# Editing a minibinder against a Nudix hydrolase domain-containing protein

The target is a Nudix hydrolase domain-containing protein.

Target sequence: MSRKSEIELTNLCLICNGDKVLVQEKTGTKGLVFPGGHVEEGESLLESVIREMKEETGLTIKNPIACGFKDWIQEDGSRYMVLLYKTDKFSGELKSSEEGKVFWLERAELNNANLICNMKELMEIFDSDRYSEFFFKIKDGKYKGKLLG

Starting binder: GLPESDMTPAERTVYRKMKRANKLYLRASGFNKELVGGLGANSPEAKKALALAKKLRKKEQVVRARFEAMTLGRQ

Backbone model:
Amino acid sequence: MSRKSEIELTNLCLICNGDKVLVQEKTGTKGLVFPGGHVEEGESLLESVIREMKEETGLTIKNPIACGFKDWIQEDGSRYMVLLYKTDKFSGELKSSEEGKVFWLERAELNNANLICNMKELMEIFDSDRYSEFFFKIKDGKYKGKLLG
Amino acid sequence: GLPESDMTPAERTVYRKMKRANKLYLRASGFNKELVGGLGANSPEAKKALALAKKLRKKEQVVRARFEAMTLGRQ
């Protein structure tokens, strides 16, 4: 039996500007997420998150810190894995992409914002060292996630 | 595979369109999978994202087939 497993590997990054964080409103939805994307062939994980932030937000990020991951087992048995990074160091000017409008949101407003795709749960990983993973399984069309660590 | 330096200008143009189409598909597919994980597959948001991902996959497949036909025998 092979020790290899299929993984769809992605990232996202919490970019902090003082008391604000960068969010993205995806085209065609009112929901807010943190920007990110797929790791491409041949690049390091660090190169990938830096490239994705430039493409999605216009910002050149520096010194992103790995915080943990969000992952789940897909219906085909493969793992979807989101590498979680954060940084407060960046340069450049915001530029929205075809994926959606980007803007700064006050941290105090996160609980009232329409955050989707578990972004509220991910703040528990970003803001402390208590948890390092948000994991869930899809069973009978139902989803139940856990913060682990 | 055929290195980009060995492509004709016409082949290089289609190759770059193929890479862009693939990137757009992967972004839409990833967003659908995130919505399935967060809201469930039957949510209106996940269904809309799936439809977009399928449309972009078909577009990518057309461009890929064109590139493969142009480079037949040289890959």

All structures and binding effects here are computed, not measured, and may be mistaken.

## Target His38 and the loop around Cys117

Does the binder attach better after changing its leucine 26 to threonine? No, it is predicted to attach about as before. Both side chains, on the binder's first helix, rest against target His38, so the smaller one seems sufficient. The starting design remains the template, the best design so far, on which each candidate is built.

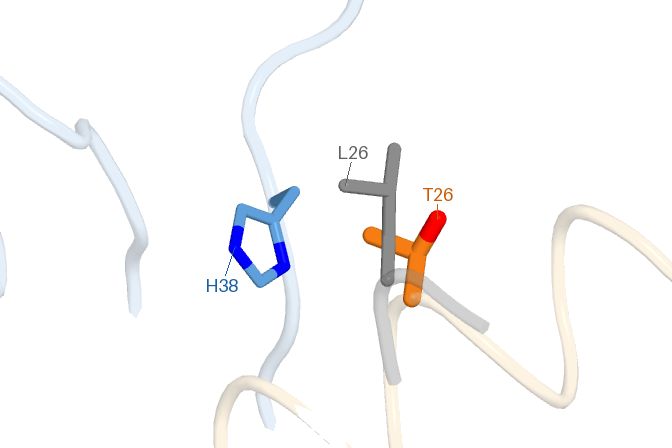
Leucine 26 to threonine beside target His38, with the old side chain gray, the new one orange and target residues blue. The close-ups each come from a single predicted structure, whose polar contacts are dashed; the text follows the consensus of the predictions, so the two can differ.

Is the candidate with glycine 38 to glutamate a better binder than the template? Yes, it is predicted to be better. Binder Gly38 only grazes target Asn118, whereas glutamate lies against target Ile116 and hydrogen-bonds to the backbone of Cys117. A carboxylate can accept bonds from backbone amides, which probably helps it hold this loop. Glu38 joins the template.

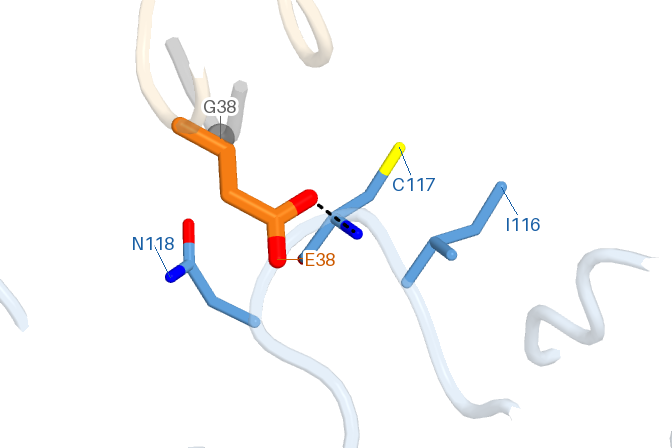
Glycine 38 to glutamate, with target Ile116, Cys117 and Asn118.

Does glutamate 38 to methionine reduce the binder's affinity? Yes, predicted affinity falls, so Glu38 stays. This candidate has no reliable modelled pose from which to read contacts. Methionine lacks the oxygens that let glutamate bond to the backbone of target Cys117, a plausible reason for the loss.

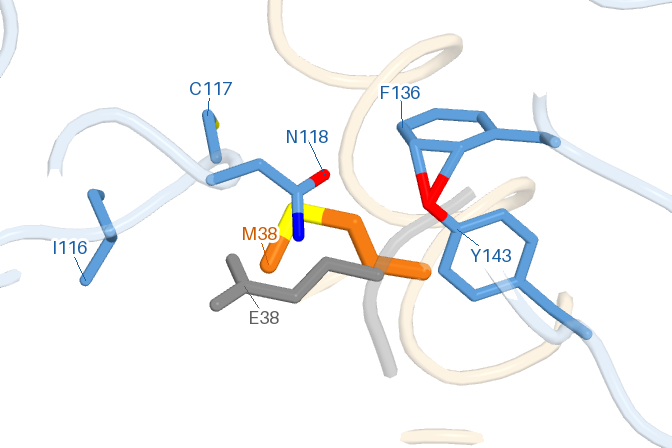
Glutamate 38 to methionine, with target Ile116, Cys117, Asn118, Phe136 and Tyr143.

## The acidic patch and the strands around target Trp72

Would arginine 20 to tyrosine, together with leucine 24 to tyrosine, be a gain or a loss? Neither, by prediction, and the template stands. Binder position 20 gives up its salt bridge to target Glu98, while Tyr24 settles against target Glu98 and Glu99, which leucine hardly reaches. The effects may cancel, or both may be small.

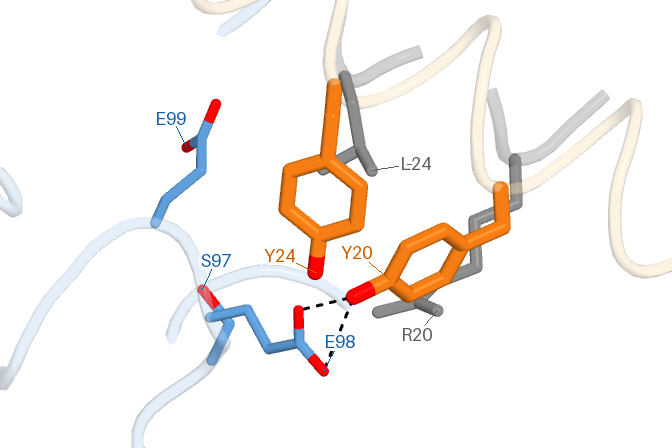
Arginine 20 to tyrosine and leucine 24 to tyrosine, with target Ser97, Glu98 and Glu99.

Does glutamate 34 to asparagine make this a weaker binder? No, a stronger one is predicted, and Asn34 is carried forward. A hydrogen bond replaces the salt bridge to target Lys70, contact with target Cys117 persists, and binder Glu38 gains packing against target Asn118. A shorter, neutral polar group may fit here more comfortably, without the cost of drawing a charge out of water.

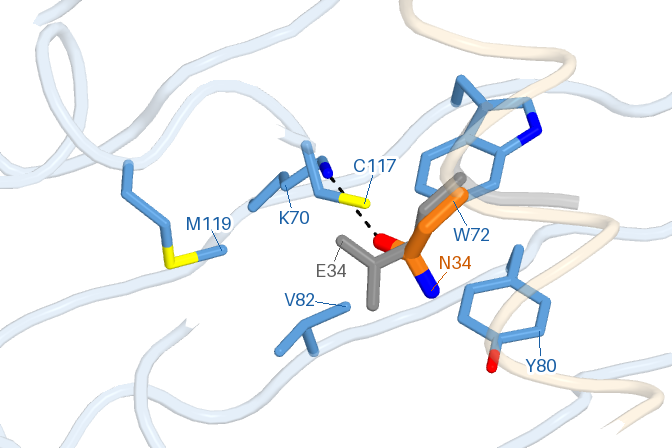
Glutamate 34 to asparagine, with target Lys70, Trp72, Tyr80 and Cys117.

Would ordering asparagine 34 to tyrosine give me a better binder? No, a far worse one is expected. Asn34 bonds to target Lys70 and touches Cys117, but the tyrosine candidate cannot be placed on the target with confidence. The ring may simply be too large for the space. The template keeps Asn34.

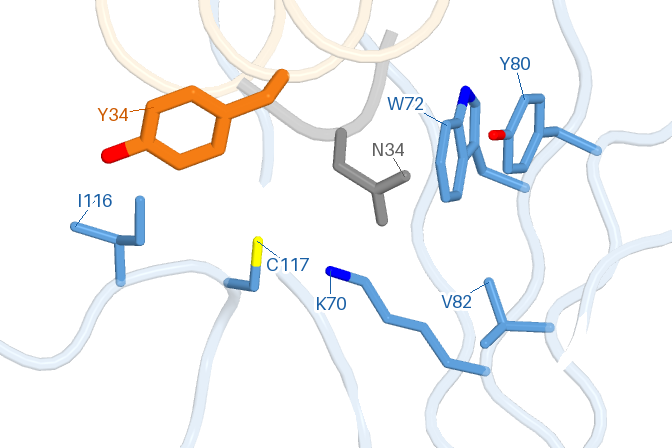
Asparagine 34 to tyrosine, with target Lys70, Trp72, Tyr80 and Cys117.

Does the binder attach better after arginine 27 to proline and valine 36 to glutamate? No, it is predicted to attach far less well, and both edits are dropped. Pro27 still touches target Glu99 but loses arginine's salt bridges to target Glu52, Glu55, Glu56 and Glu99. Binder position 36 only brushes target Tyr143 either way. Proline may disrupt the first helix, though the two edits are not tested separately.

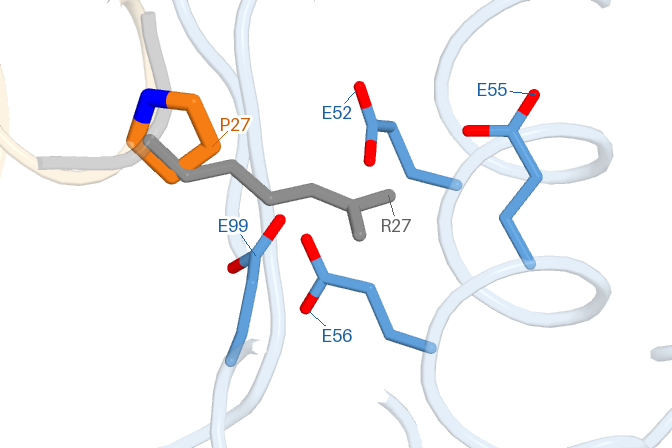
Arginine 27 to proline, with target Glu52, Glu55, Glu56 and Glu99.

Is the glycine 37 to valine version a better binder than the template? Yes, by a wide predicted margin, and it becomes the template. Glycine scarcely reaches target Phe136 and Tyr143, while valine packs against both and against target Trp72. Binder Asn34 also gains a hydrogen bond to target Tyr80. Valine probably helps by covering aromatic surface that glycine leaves bare.

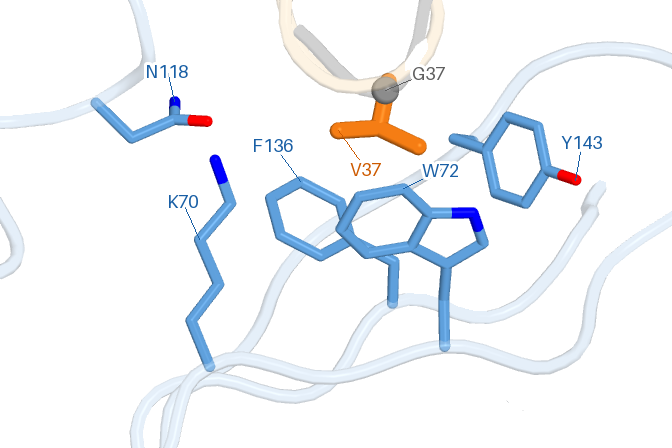
Glycine 37 to valine, with target Trp72, Phe136 and Tyr143.

## Around target Lys26, His38 and Glu99

Does phenylalanine 31 to leucine reduce affinity? No, predicted affinity holds level, and the template is unchanged. The ring lies against target Lys26, Ile116 and Cys117, whereas leucine only skims these and Thr29. Binder Leu35 picks up packing against target Ile116, which may compensate.

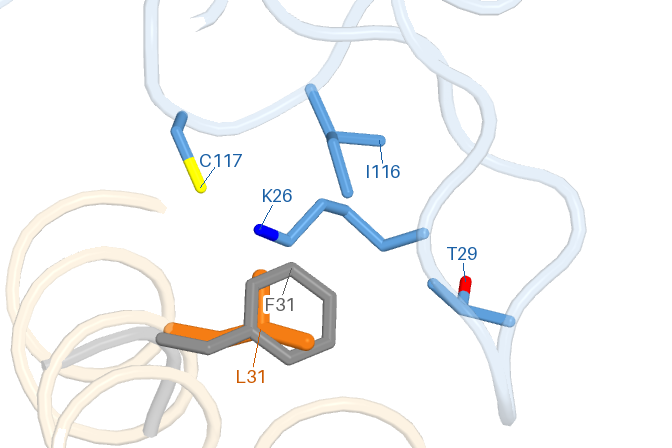
Phenylalanine 31 to leucine, with target Lys26, Thr29, Ile116 and Cys117.

Would leucine 26 to glutamine be a gain or a loss for binding? Neither is predicted, so Leu26 stays. Glutamine keeps only a glancing contact with target His38, suggesting that leucine's closer packing contributes little.

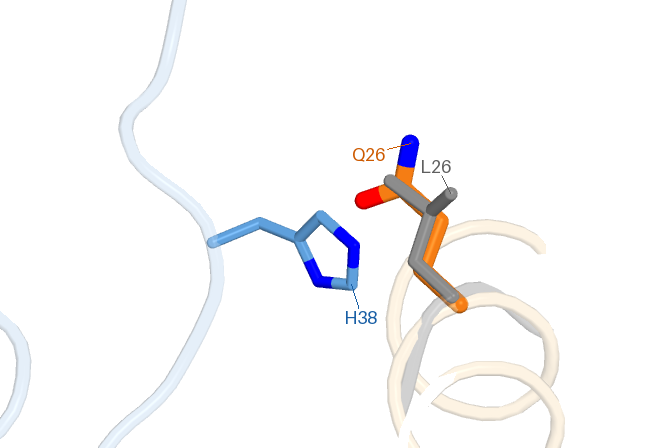
Leucine 26 to glutamine, with target His38.

Does arginine 20 to glutamate weaken the binder? No, computed binding is about the same, and the template keeps Arg20. The salt bridge to target Glu98 gives way to two neighbouring negative charges, while binder Asn34 gains contact with target Trp72. That contact may offset the repulsion, or water may screen the charges.

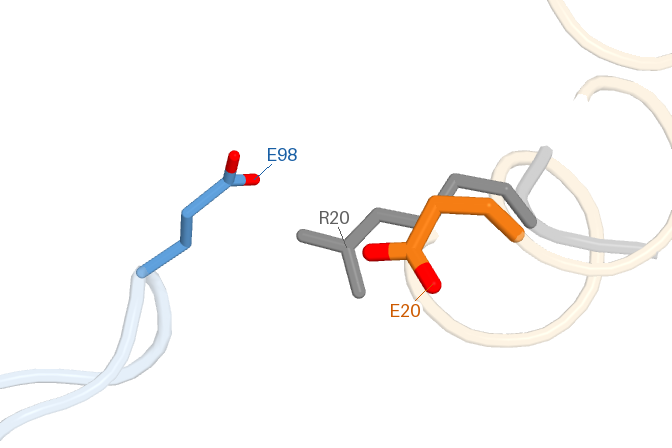
Arginine 20 to glutamate, with target Glu98.

Would ordering arginine 27 to serine with phenylalanine 31 to leucine give me a better binder? Yes, a better one is predicted, and both edits enter the template. Ser27 gives up salt bridges to target Glu52, Glu55 and Glu56, but hydrogen-bonds to target Lys26 and Glu99 while still resting against the latter. Leu31 leans on target Thr29 instead of Lys26, Ile116 and Cys117.

Elsewhere, binder Lys23 gains a salt bridge to target Glu52, and binder Asn34 and Leu35 gain packing against target Trp72 and Ile116, respectively. Leu31 alone makes no clear difference on the same template, which points to serine or to the combination. A small polar residue may let its neighbours sit closer without distorting the helix as proline can.

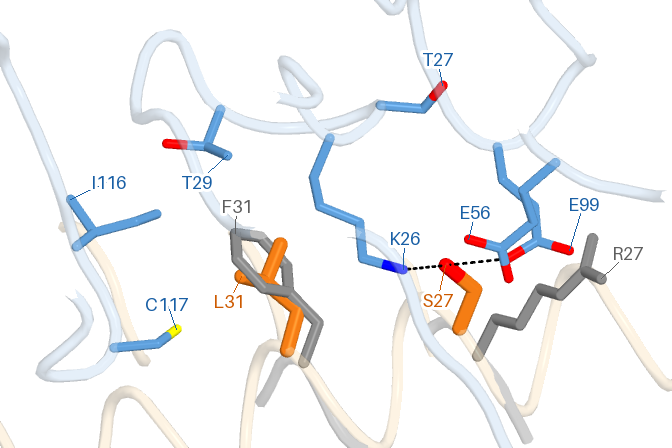
Arginine 27 to serine and phenylalanine 31 to leucine, with target Lys26, Thr29, Glu56, Glu99, Ile116 and Cys117.

Does the binder attach better after lysine 48 to glutamate? No, about as before in the prediction, so the edit is set aside. This position, on the binder's second helix, only grazes target Gly28 with either side chain, so its charge probably matters little.

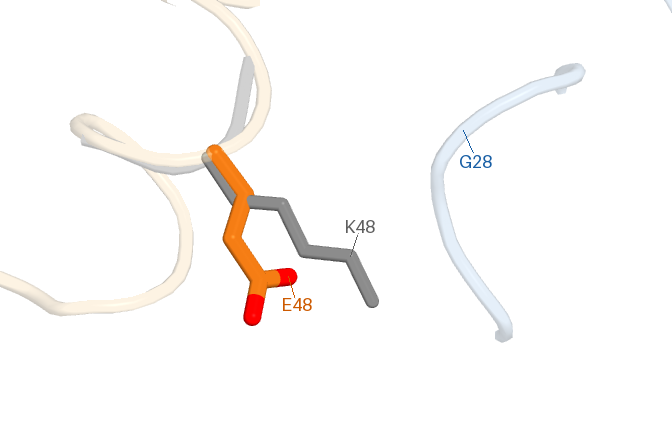
Lysine 48 to glutamate, with target Gly28.

Is the candidate with leucine 26 to arginine better than the template? No, they are predicted to be on par, and Leu26 remains. Arginine lies against target His38 as leucine does. With threonine and glutamine also tolerated, this position appears undemanding.

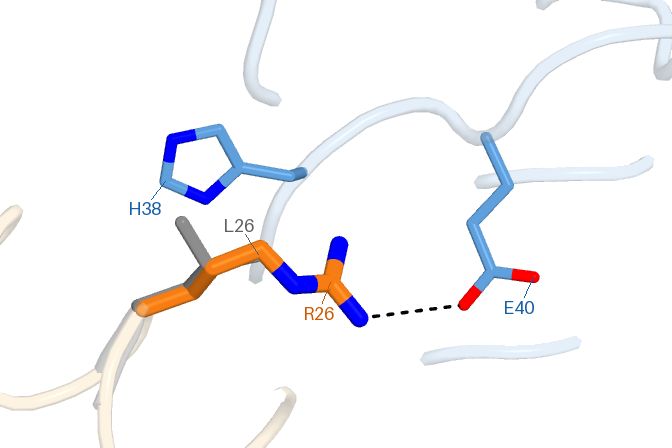
Leucine 26 to arginine, with target His38 and Glu40.

## The target's Cys117 loop and Tyr143

Does glutamate 38 to aspartate reduce affinity? No, modelled affinity stays about level, and Glu38 is retained. Aspartate keeps the backbone bond to target Cys117, still bonds to Asn118 and packs against both, though no longer against Ile116. Binder Leu52 gains contact with target Thr27, while binder Asn34 loses its packing against target Trp72. Since both acids serve and methionine fares worse, the carboxylate seems more important than length.

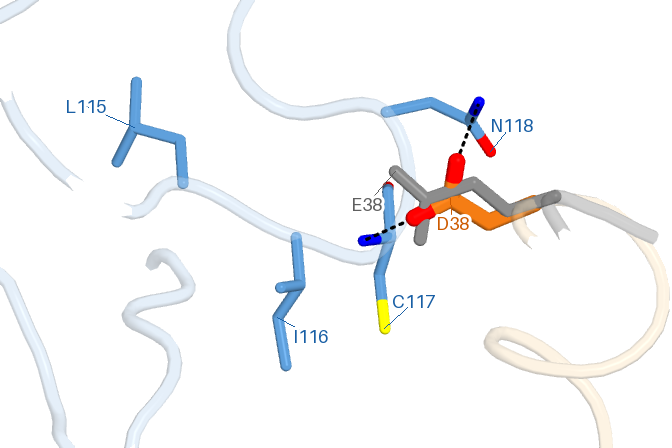
Glutamate 38 to aspartate, with target Leu115, Ile116, Cys117 and Asn118.

Would valine 36 to alanine be a gain or a loss? Neither, as computed, so Val36 stays. Valine rests against target Tyr143, while alanine has no consistent partner. Binder Val37 also covers that ring, which may make the contact dispensable.

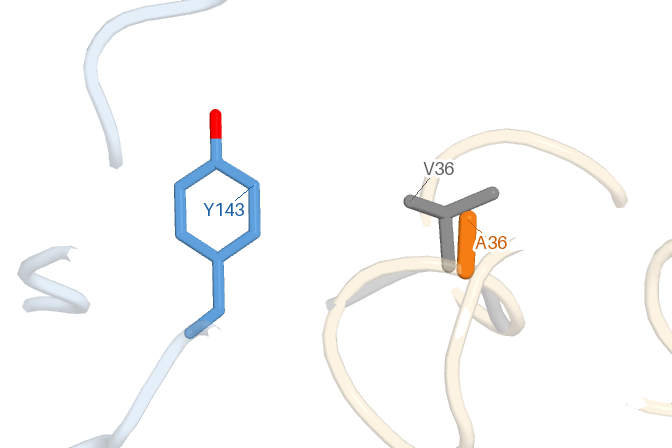
Valine 36 to alanine, with target Tyr143.

Does leucine 35 to glutamate make a weaker binder? No, predicted binding is essentially unchanged, and Leu35 stays. Packing against target Ile116 and Cys117 fades to a light touch. Binder Arg20 also loses its salt bridge to target Glu98, and binder Asn34 its hydrogen bond to target Tyr80. The contacts do not explain why these losses are tolerated.

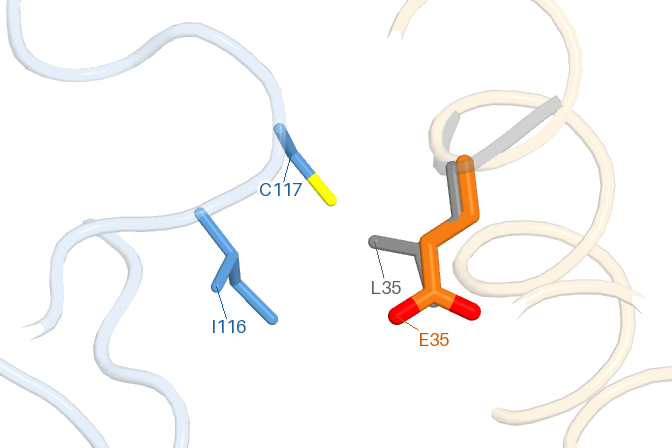
Leucine 35 to glutamate, with target Ile116 and Cys117.

## The whole interface

The best design carries arginine 27 to serine, phenylalanine 31 to leucine, glutamate 34 to asparagine, glycine 37 to valine and glycine 38 to glutamate. It is predicted to bind far better than the start, with a confidently modelled interface.

Its sequence: GLPESDMTPAERTVYRKMKRANKLYLSASGLNKNLVVELGANSPEAKKALALAKKLRKKEQVVRARFEAMTLGRQ

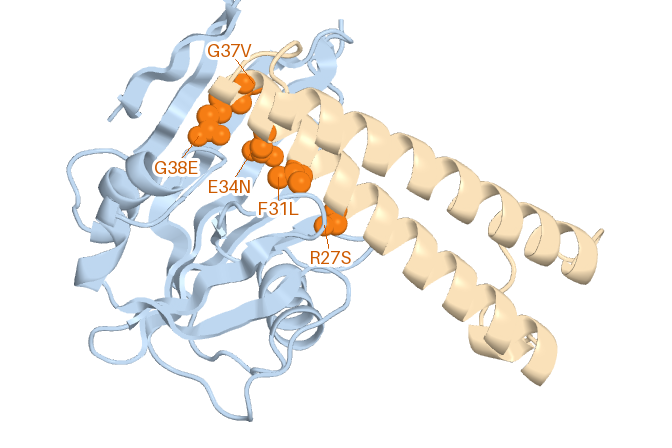
The final complex, with the target pale blue, the binder pale orange and side chains that differ from the start as orange spheres.

The predictions favor a binder that meets this target along its first helix, with the clearest preferences at positions 34, 37 and 38. Position 37 benefits from a hydrophobic side chain, here valine, against target Trp72, Phe136 and Tyr143. Position 38 suits either acid, bonding to the backbone of the target's Cys117 loop. Position 34 suits a small, neutral hydrogen-bonding residue near target Lys70 and Tyr80.

Beside the acidic patch, the predictions favor binder Ser27 paired with Leu31, leaving binder Lys23 to supply salt bridges. Binder positions 20, 24, 26, 35 and 48 tolerate the edits tried, and 36 accepts alanine. The choices to avoid are glycine at 37 or 38, methionine at 38, a bulky ring at 34 and, probably, proline at 27.